# Side-chain swaps in a nanobody against a Leptospira protein

A binder at this site had to cover a mostly β-strand surface where hydrophobic and aromatic side chains lay among charges of both signs. The chemical problem was to bury the greasy parts without stranding a charge or an exposed backbone group. The target was a soluble ligand binding domain-containing protein from Leptospira, possibly just one domain of it.

Target sequence: MQKRIYSPEEIHVKITGPVKNPGIYTMESGATGKDLIERAGGLLPHVYVSLEENSLEQLLVDGQAIDLGKR

Starting nanobody: QVQLQESGGGLVQPGGSLRLSCAASGRVSSSDLMSWFRQAPGKEREFVAVALSENGRTFYADSVQGRFTVSRDDAKNTVYLQMNSLKPEDTAVYYCAIAEKELTERSIDYWGQGTQVTVSS

Predicted complex (target, then binder):
Amino acid sequence: MQKRIYSPEEIHVKITGPVKNPGIYTMESGATGKDLIERAGGLLPHVYVSLEENSLEQLLVDGQAIDLGKR
Amino acid sequence: QVQLQESGGGLVQPGGSLRLSCAASGRVSSSDLMSWFRQAPGKEREFVAVALSENGRTFYADSVQGRFTVSRDDAKNTVYLQMNSLKPEDTAVYYCAIAEKELTERSIDYWGQGTQVTVSS
């Protein structure tokens, strides 16, 4: 059995831009940008997102700031 | 119930510094998010800074990054905001705020009454 058998890591990430609830969120380690957008209430309905689509499937890291651009 | 009292606001010239304090009365967990928001006349209240714990990670609004430093002293139930290199656009009422897990405009559990900061020559 490994030392540090489990260490459920929480990460803290900031999301700004055209989402319903921009702010700072506590997520589990392993969460993705898509998970964060869903947690923030989703993208605003008539706003484009300038970031690449595949960046939303990447894992978040602690302290990350995700800026989805201006509304 | 928690009550928040800000202090340290005032009038300062551009390039100057101020240090804000916010003392909490009542029970505040070391895991609560202690933060600062501000509201300029005619604008929506905006996030400034948050301390996730006494020795933990901090986040800043892009407009204050590198100039402001948030810190907290859990033994005193107090959060601080050191504001350096102040600019006229920093003029606002500054609010202390506490939230449990998330810091959004809708997730704040307690707000202070605010302290005025005015940056003008």

All structures and effects here came from computed predictions, not measurements. Numbering runs sequentially along each chain, with no antibody scheme. Every swap was in the nanobody, and each variant was compared with the baseline, the best design up to that point.

## Isoleucine in place of Leu52, proline in place of Arg106

Leu52 in CDR2 rested against the target's His12, while Arg106 in CDR3 only grazed target Asn21. Predicted affinity increased, and both swaps entered the baseline.

The new residues kept the same partners. Nearby, the nanobody's Lys101 added packing and a backbone-to-backbone hydrogen bond with target Thr26, and its Thr104 reached target Asn21. Proline may have steadied the loop, but neither swap was tested alone.

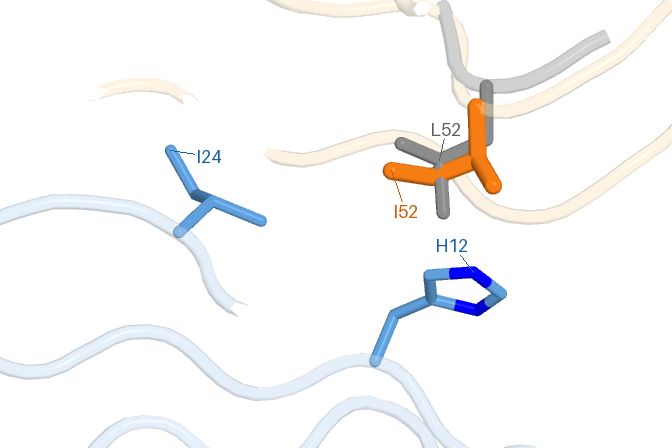
Isoleucine in place of Leu52 near target His12 and Ile24, with the old side chain gray, the new one orange and target residues blue. The close-ups each come from a single predicted structure, whose polar contacts are dashed; a bond that most other predictions lack is treated as absent in the text.

## Tyrosine in place of Arg57, alanine in place of Leu103

Arg57 in CDR2 lay against target Asp62 and Gly63, engaging the aspartate through a salt bridge and a hydrogen bond to its backbone. Leu103 in CDR3 packed against target Ile24, and their backbones were hydrogen-bonded. The result was a large predicted loss.

No reliable binding arrangement emerged. Tyrosine lacked the positive charge and alanine offered little hydrophobic surface, so either could have been responsible.

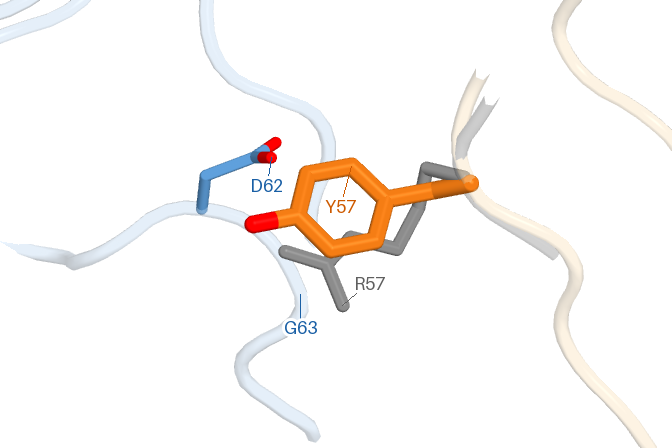
Tyrosine in place of Arg57, overlaid on the baseline pose beside target Asp62 and Gly63.

## Tryptophan in place of Leu33

Leu33 in CDR1 had no consistent contact with the target. This single swap was computed to be favorable and was carried forward.

Trp33 reached target His12, Ile24 and Tyr25. The broad indole probably covered surface that leucine could not reach, outweighing what the nanobody's Lys101 gave up: a salt bridge to target Glu10 and packing against target Thr26.

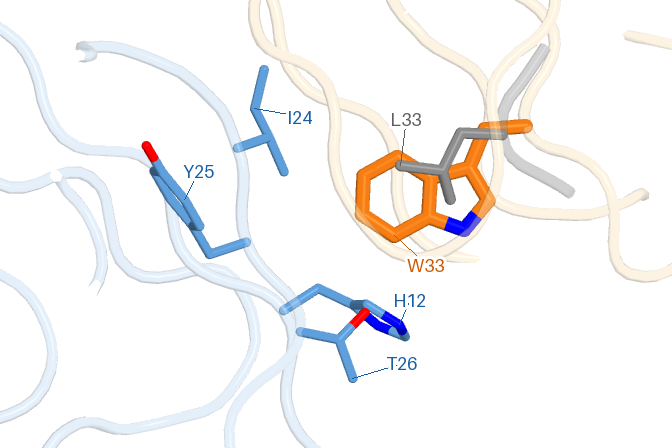
Tryptophan in place of Leu33, with target His12, Ile24, Tyr25 and Thr26.

## Tyrosine in place of Asp32, leucine in place of Asp109

Neither Asp32 in CDR1 nor Asp109 in CDR3 touched the target steadily. The pair brought a predicted gain and joined the baseline.

The replacements made no lasting contact either, and the nanobody's Trp33 lost touch with target Tyr25, so contacts did not explain the gain. Removing two negative charges or altering loop shape might have helped.

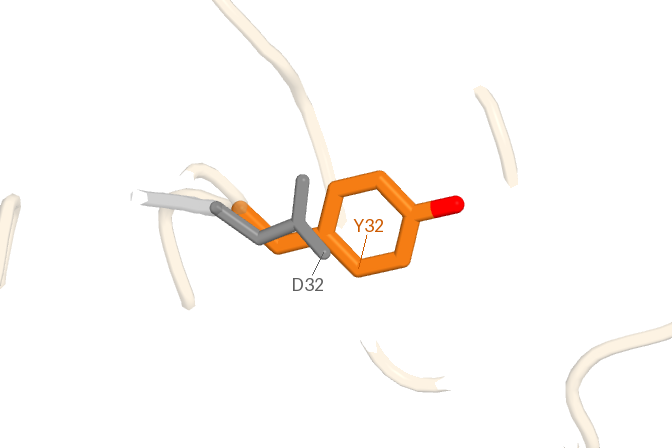
Tyrosine in place of Asp32, with no target residue close enough to draw.

## Arginine in place of Ser31, glycine in place of Asn55

Ser31 in CDR1 and Asn55 in CDR2 both lacked a regular target partner. Predicted affinity was essentially unchanged, so the baseline stood.

Arg31 and Gly55 found no partner either, which suggested that the added charge and flexibility fell outside the interface.

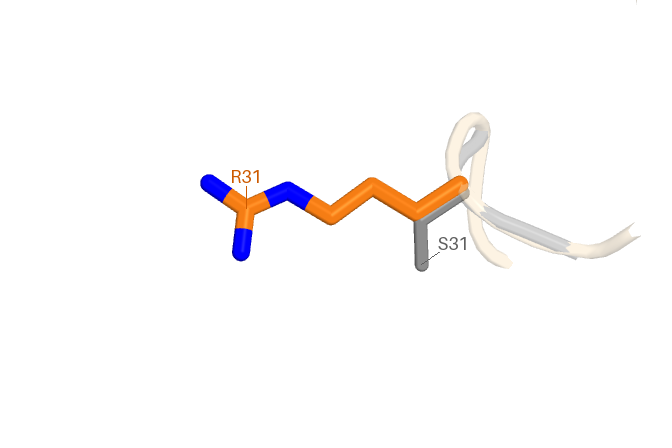
Arginine in place of Ser31, with no target residue near enough to show.

## Methionine in place of Leu103, isoleucine in place of Thr104

In CDR3, Leu103 held target Ile24 through packing and a backbone bond, and Thr104 leaned on target Asn21 and Tyr25. Predicted affinity decreased sharply.

All those contacts survived, leaving the loss unexplained. Methionine's flexibility or the missing threonine hydroxyl could have mattered.

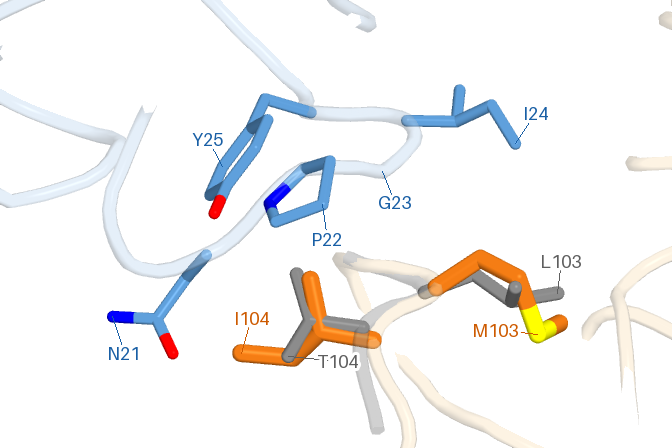
Methionine in place of Leu103 and isoleucine in place of Thr104, beside target Asn21 through Tyr25.

## Proline in place of Glu102

Glu102 in CDR3 packed against target Tyr25 and formed a salt bridge with target Arg39. The swap was computed to be unfavorable.

Pro102 kept the tyrosine contact but lost the salt bridge. The neighboring Lys101 regained its Glu10 salt bridge and Thr26 packing on the target, yet lost its backbone hydrogen bonds with Thr26. Both the missing charge and proline's constrained backbone probably contributed.

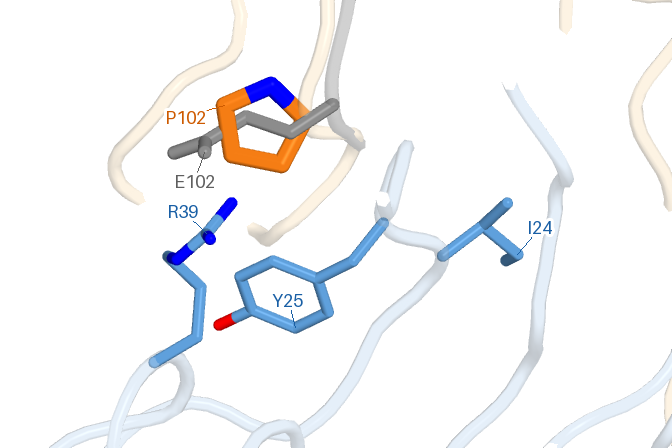
Proline in place of Glu102, with target Ile24, Tyr25 and Arg39.

## Arginine in place of Glu100, leucine in place of Glu105

These two CDR3 glutamates made no steady target contact. There was no appreciable predicted gain or loss, and neither swap was kept.

The new side chains also stayed clear of the target. Removing acidic residues was apparently no general recipe for improvement.

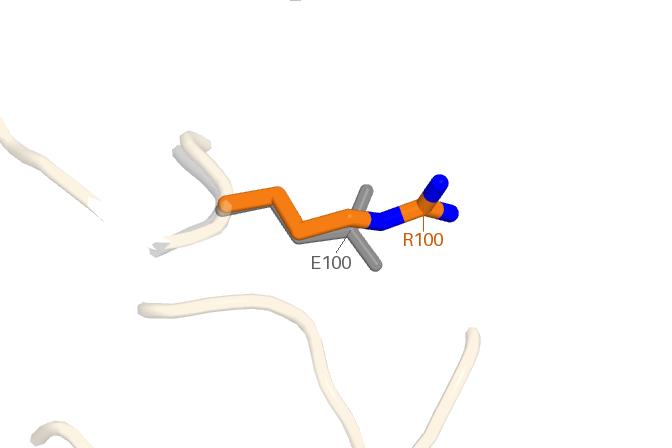
Arginine in place of Glu100, with no target residue within drawing range.

## Isoleucine in place of Val50, proline in place of Leu103

Val50 in CDR2 just brushed target Ile24, the residue that Leu103 packed against and hydrogen-bonded to. A steep predicted loss followed.

The complex could not be modelled with confidence. Proline has no backbone NH to donate and may have disrupted the strand-like pairing, although crowding by Ile50 could not be excluded.

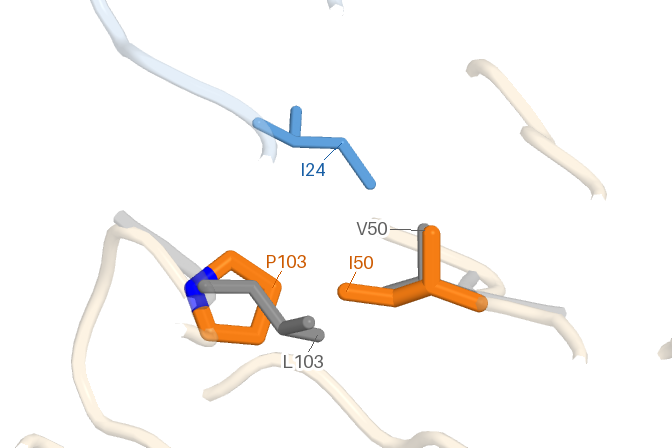
Isoleucine in place of Val50 and proline in place of Leu103, near target Ile24.

## Isoleucine in place of Arg57, leucine in place of Phe59

Arg57 paired with target Asp62, while Phe59, also in CDR2, spread across target His12, Val13, Lys14, Ile24 and Gly63. Together the swaps were computed to be strongly unfavorable.

The variant had no dependable pose. Giving up both a charge pair and a broad aromatic face likely left CDR2 with too little grip.

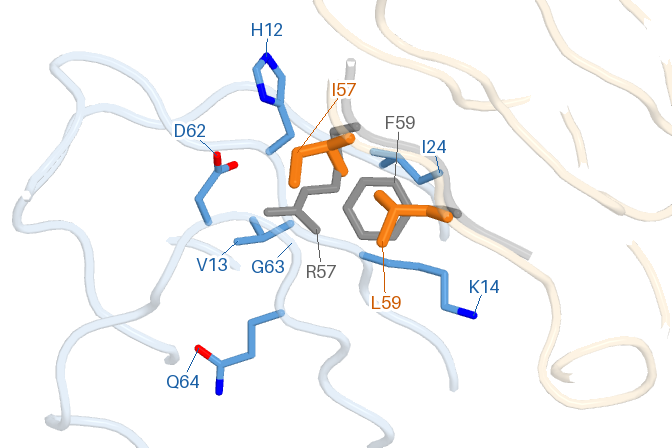
Isoleucine in place of Arg57 and leucine in place of Phe59, with target His12 to Lys14, Ile24 and Asp62 to Gln64.

## Glycine in place of Ile52, tyrosine in place of Arg57

Ile52 covered target His12, and Arg57 contacted target Asp62 and Gly63. Here predicted affinity decreased by a wide margin.

No convincing placement was found. Tyr57 had now appeared in two such variants, casting suspicion on it, though glycine also removed the side chain covering the histidine.

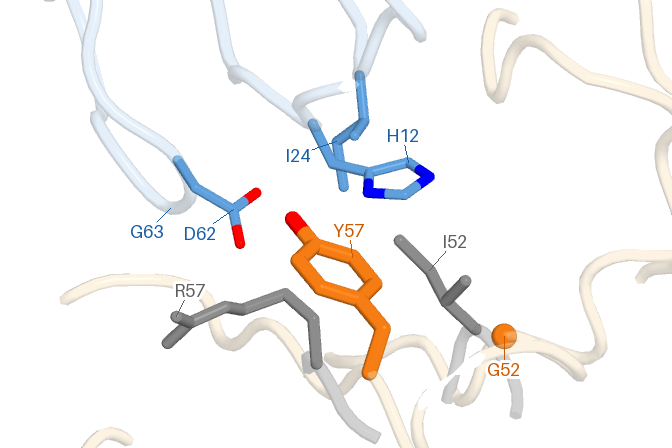
Glycine in place of Ile52 and tyrosine in place of Arg57, with target His12, Ile24, Asp62 and Gly63.

## Glutamine in place of Lys101, tyrosine in place of Thr104

Lys101 was tied to target Thr26 by backbone hydrogen bonds, and Thr104 sat against target Asn21 and Tyr25. The predicted loss was large.

The nanobody shifted, leaving Gln101 skimming target Lys20 and Tyr104 skimming target Asn21 and Pro22. Tyrosine may have been too bulky for threonine's space, but the glutamine's share remained unknown.

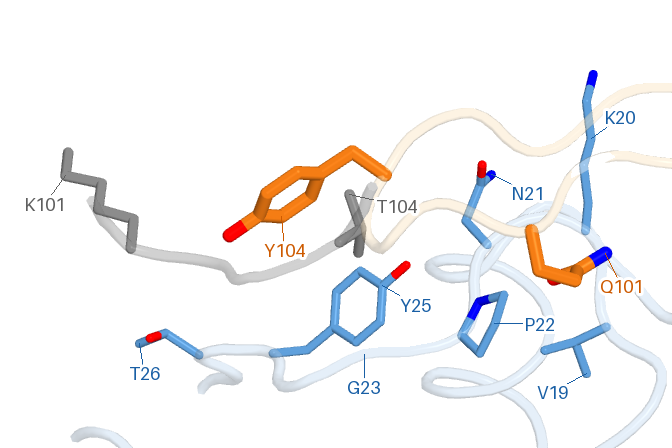
Glutamine in place of Lys101 and tyrosine in place of Thr104, with target Val19 to Gly23, Tyr25 and Thr26.

## Histidine in place of Arg57, aspartate in place of Glu102

Arg57 and Glu102 formed salt bridges with target Asp62 and Arg39, respectively. Changing both decreased predicted affinity.

His57 kept its packing but offered the target aspartate only a hydrogen bond. Asp102 retained its salt bridge and its contact with target Tyr25, and added a hydrogen bond to the target's Thr26 backbone. The lost charge pair at 57 seemed the likelier cause, though the shorter acid could have contributed.

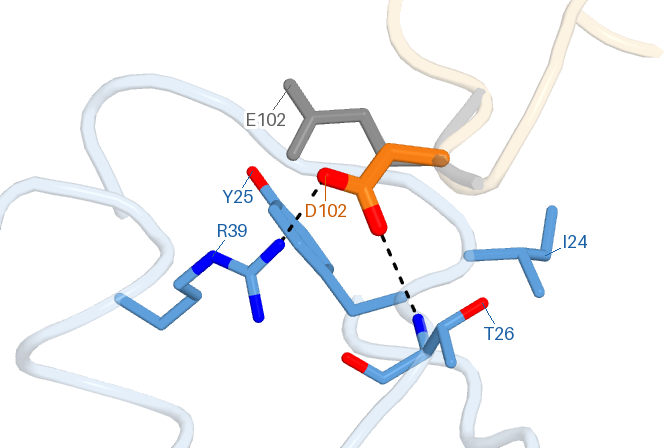
Aspartate in place of Glu102, with target Ile24, Tyr25, Thr26 and Arg39.

## Leucine in place of Trp33, isoleucine in place of Arg57

Trp33 rested on target His12 and Ile24, and Arg57 bridged to target Asp62. This combination was computed to be highly unfavorable.

Leu33 fell out of contact, while Ile57 touched target Asp62 and Gly63 without a salt bridge. Undoing the tryptophan's earlier predicted gain probably compounded the cost of a hydrocarbon beside a carboxylate.

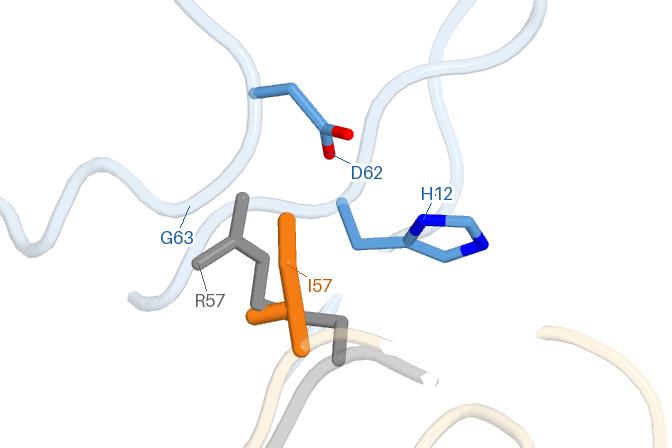
Isoleucine in place of Arg57, with target His12, Asp62 and Gly63.

## Phenylalanine in place of Glu102, glycine in place of Leu103

Glu102 engaged target Tyr25 and Arg39, and Leu103 engaged target Ile24. Predicted affinity decreased greatly.

The binding mode became uncertain. Phenylalanine could not balance the arginine's charge, and glycine removed packing while probably loosening the loop.

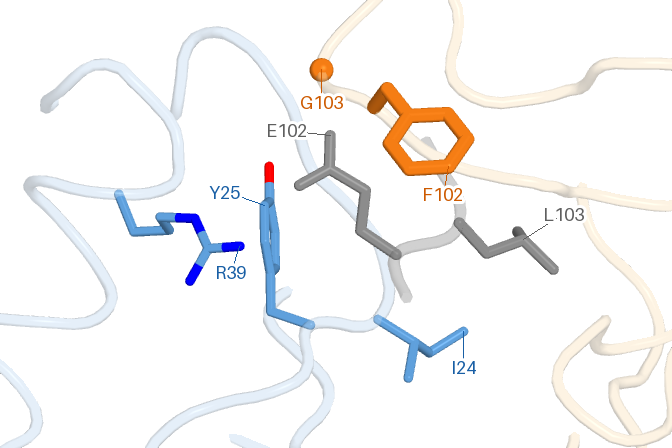
Phenylalanine in place of Glu102 and glycine in place of Leu103, overlaid on the baseline pose with target Ile24, Tyr25 and Arg39.

## Isoleucine in place of Phe59 and of Glu102

Phe59 spanned the target patch around His12, Lys14 and Ile24, while Glu102 met target Tyr25 and Arg39. The variant showed a heavy predicted loss.

Ile59 reached only target Ile24, and Ile102 touched both former partners without a salt bridge. Reduced coverage and lost charge pairing plausibly added up.

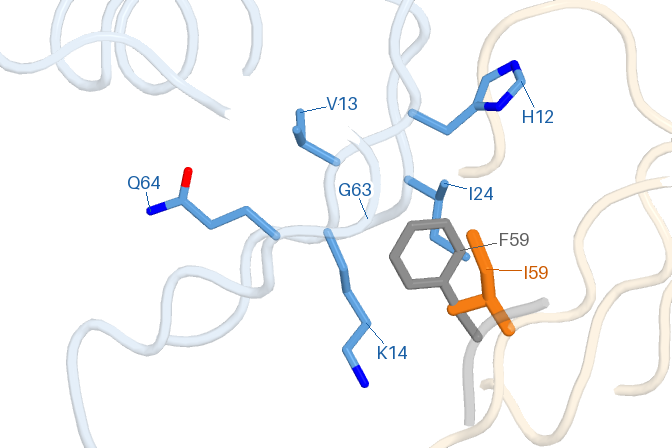
Isoleucine in place of Phe59, with target His12 to Lys14, Ile24, Gly63 and Gln64.

## What the predictions favored at this site

The best design carried Tyr32, Trp33, Ile52, Pro106 and Leu109. Its interface was modelled confidently, and its predicted affinity was far above that of the start.

Final nanobody: QVQLQESGGGLVQPGGSLRLSCAASGRVSSSYWMSWFRQAPGKEREFVAVAISENGRTFYADSVQGRFTVSRDDAKNTVYLQMNSLKPEDTAVYYCAIAEKELTEPSILYWGQGTQVTVSS

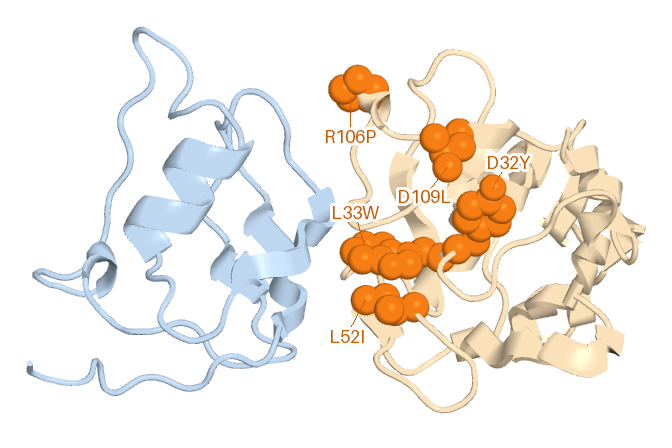
The final complex, with the target pale blue, the nanobody pale orange and side chains differing from the start as orange spheres.

The predictions favored broad aromatic cover over target His12 and Ile24, supplied by the nanobody's Trp33 and Phe59 with support from its Ile52 and framework Phe47. Around that patch they favored complementary charges: Arg57 against target Asp62, and Glu102 against target Arg39. Backbone hydrogen bonds also held the nanobody's Lys101, Leu103 and Tyr60 to target Thr26, Ile24 and Lys14, respectively, and the small, polar Thr104 fitted against target Asn21 and Tyr25.

The changes to avoid were removing the charge at nanobody position 57 or 102, losing the ring at 33 or 59, replacing Leu103 and enlarging Thr104. Most of these warnings rested on paired swaps, so individual blame was uncertain; only tryptophan at 33 and proline at 102 were tested alone.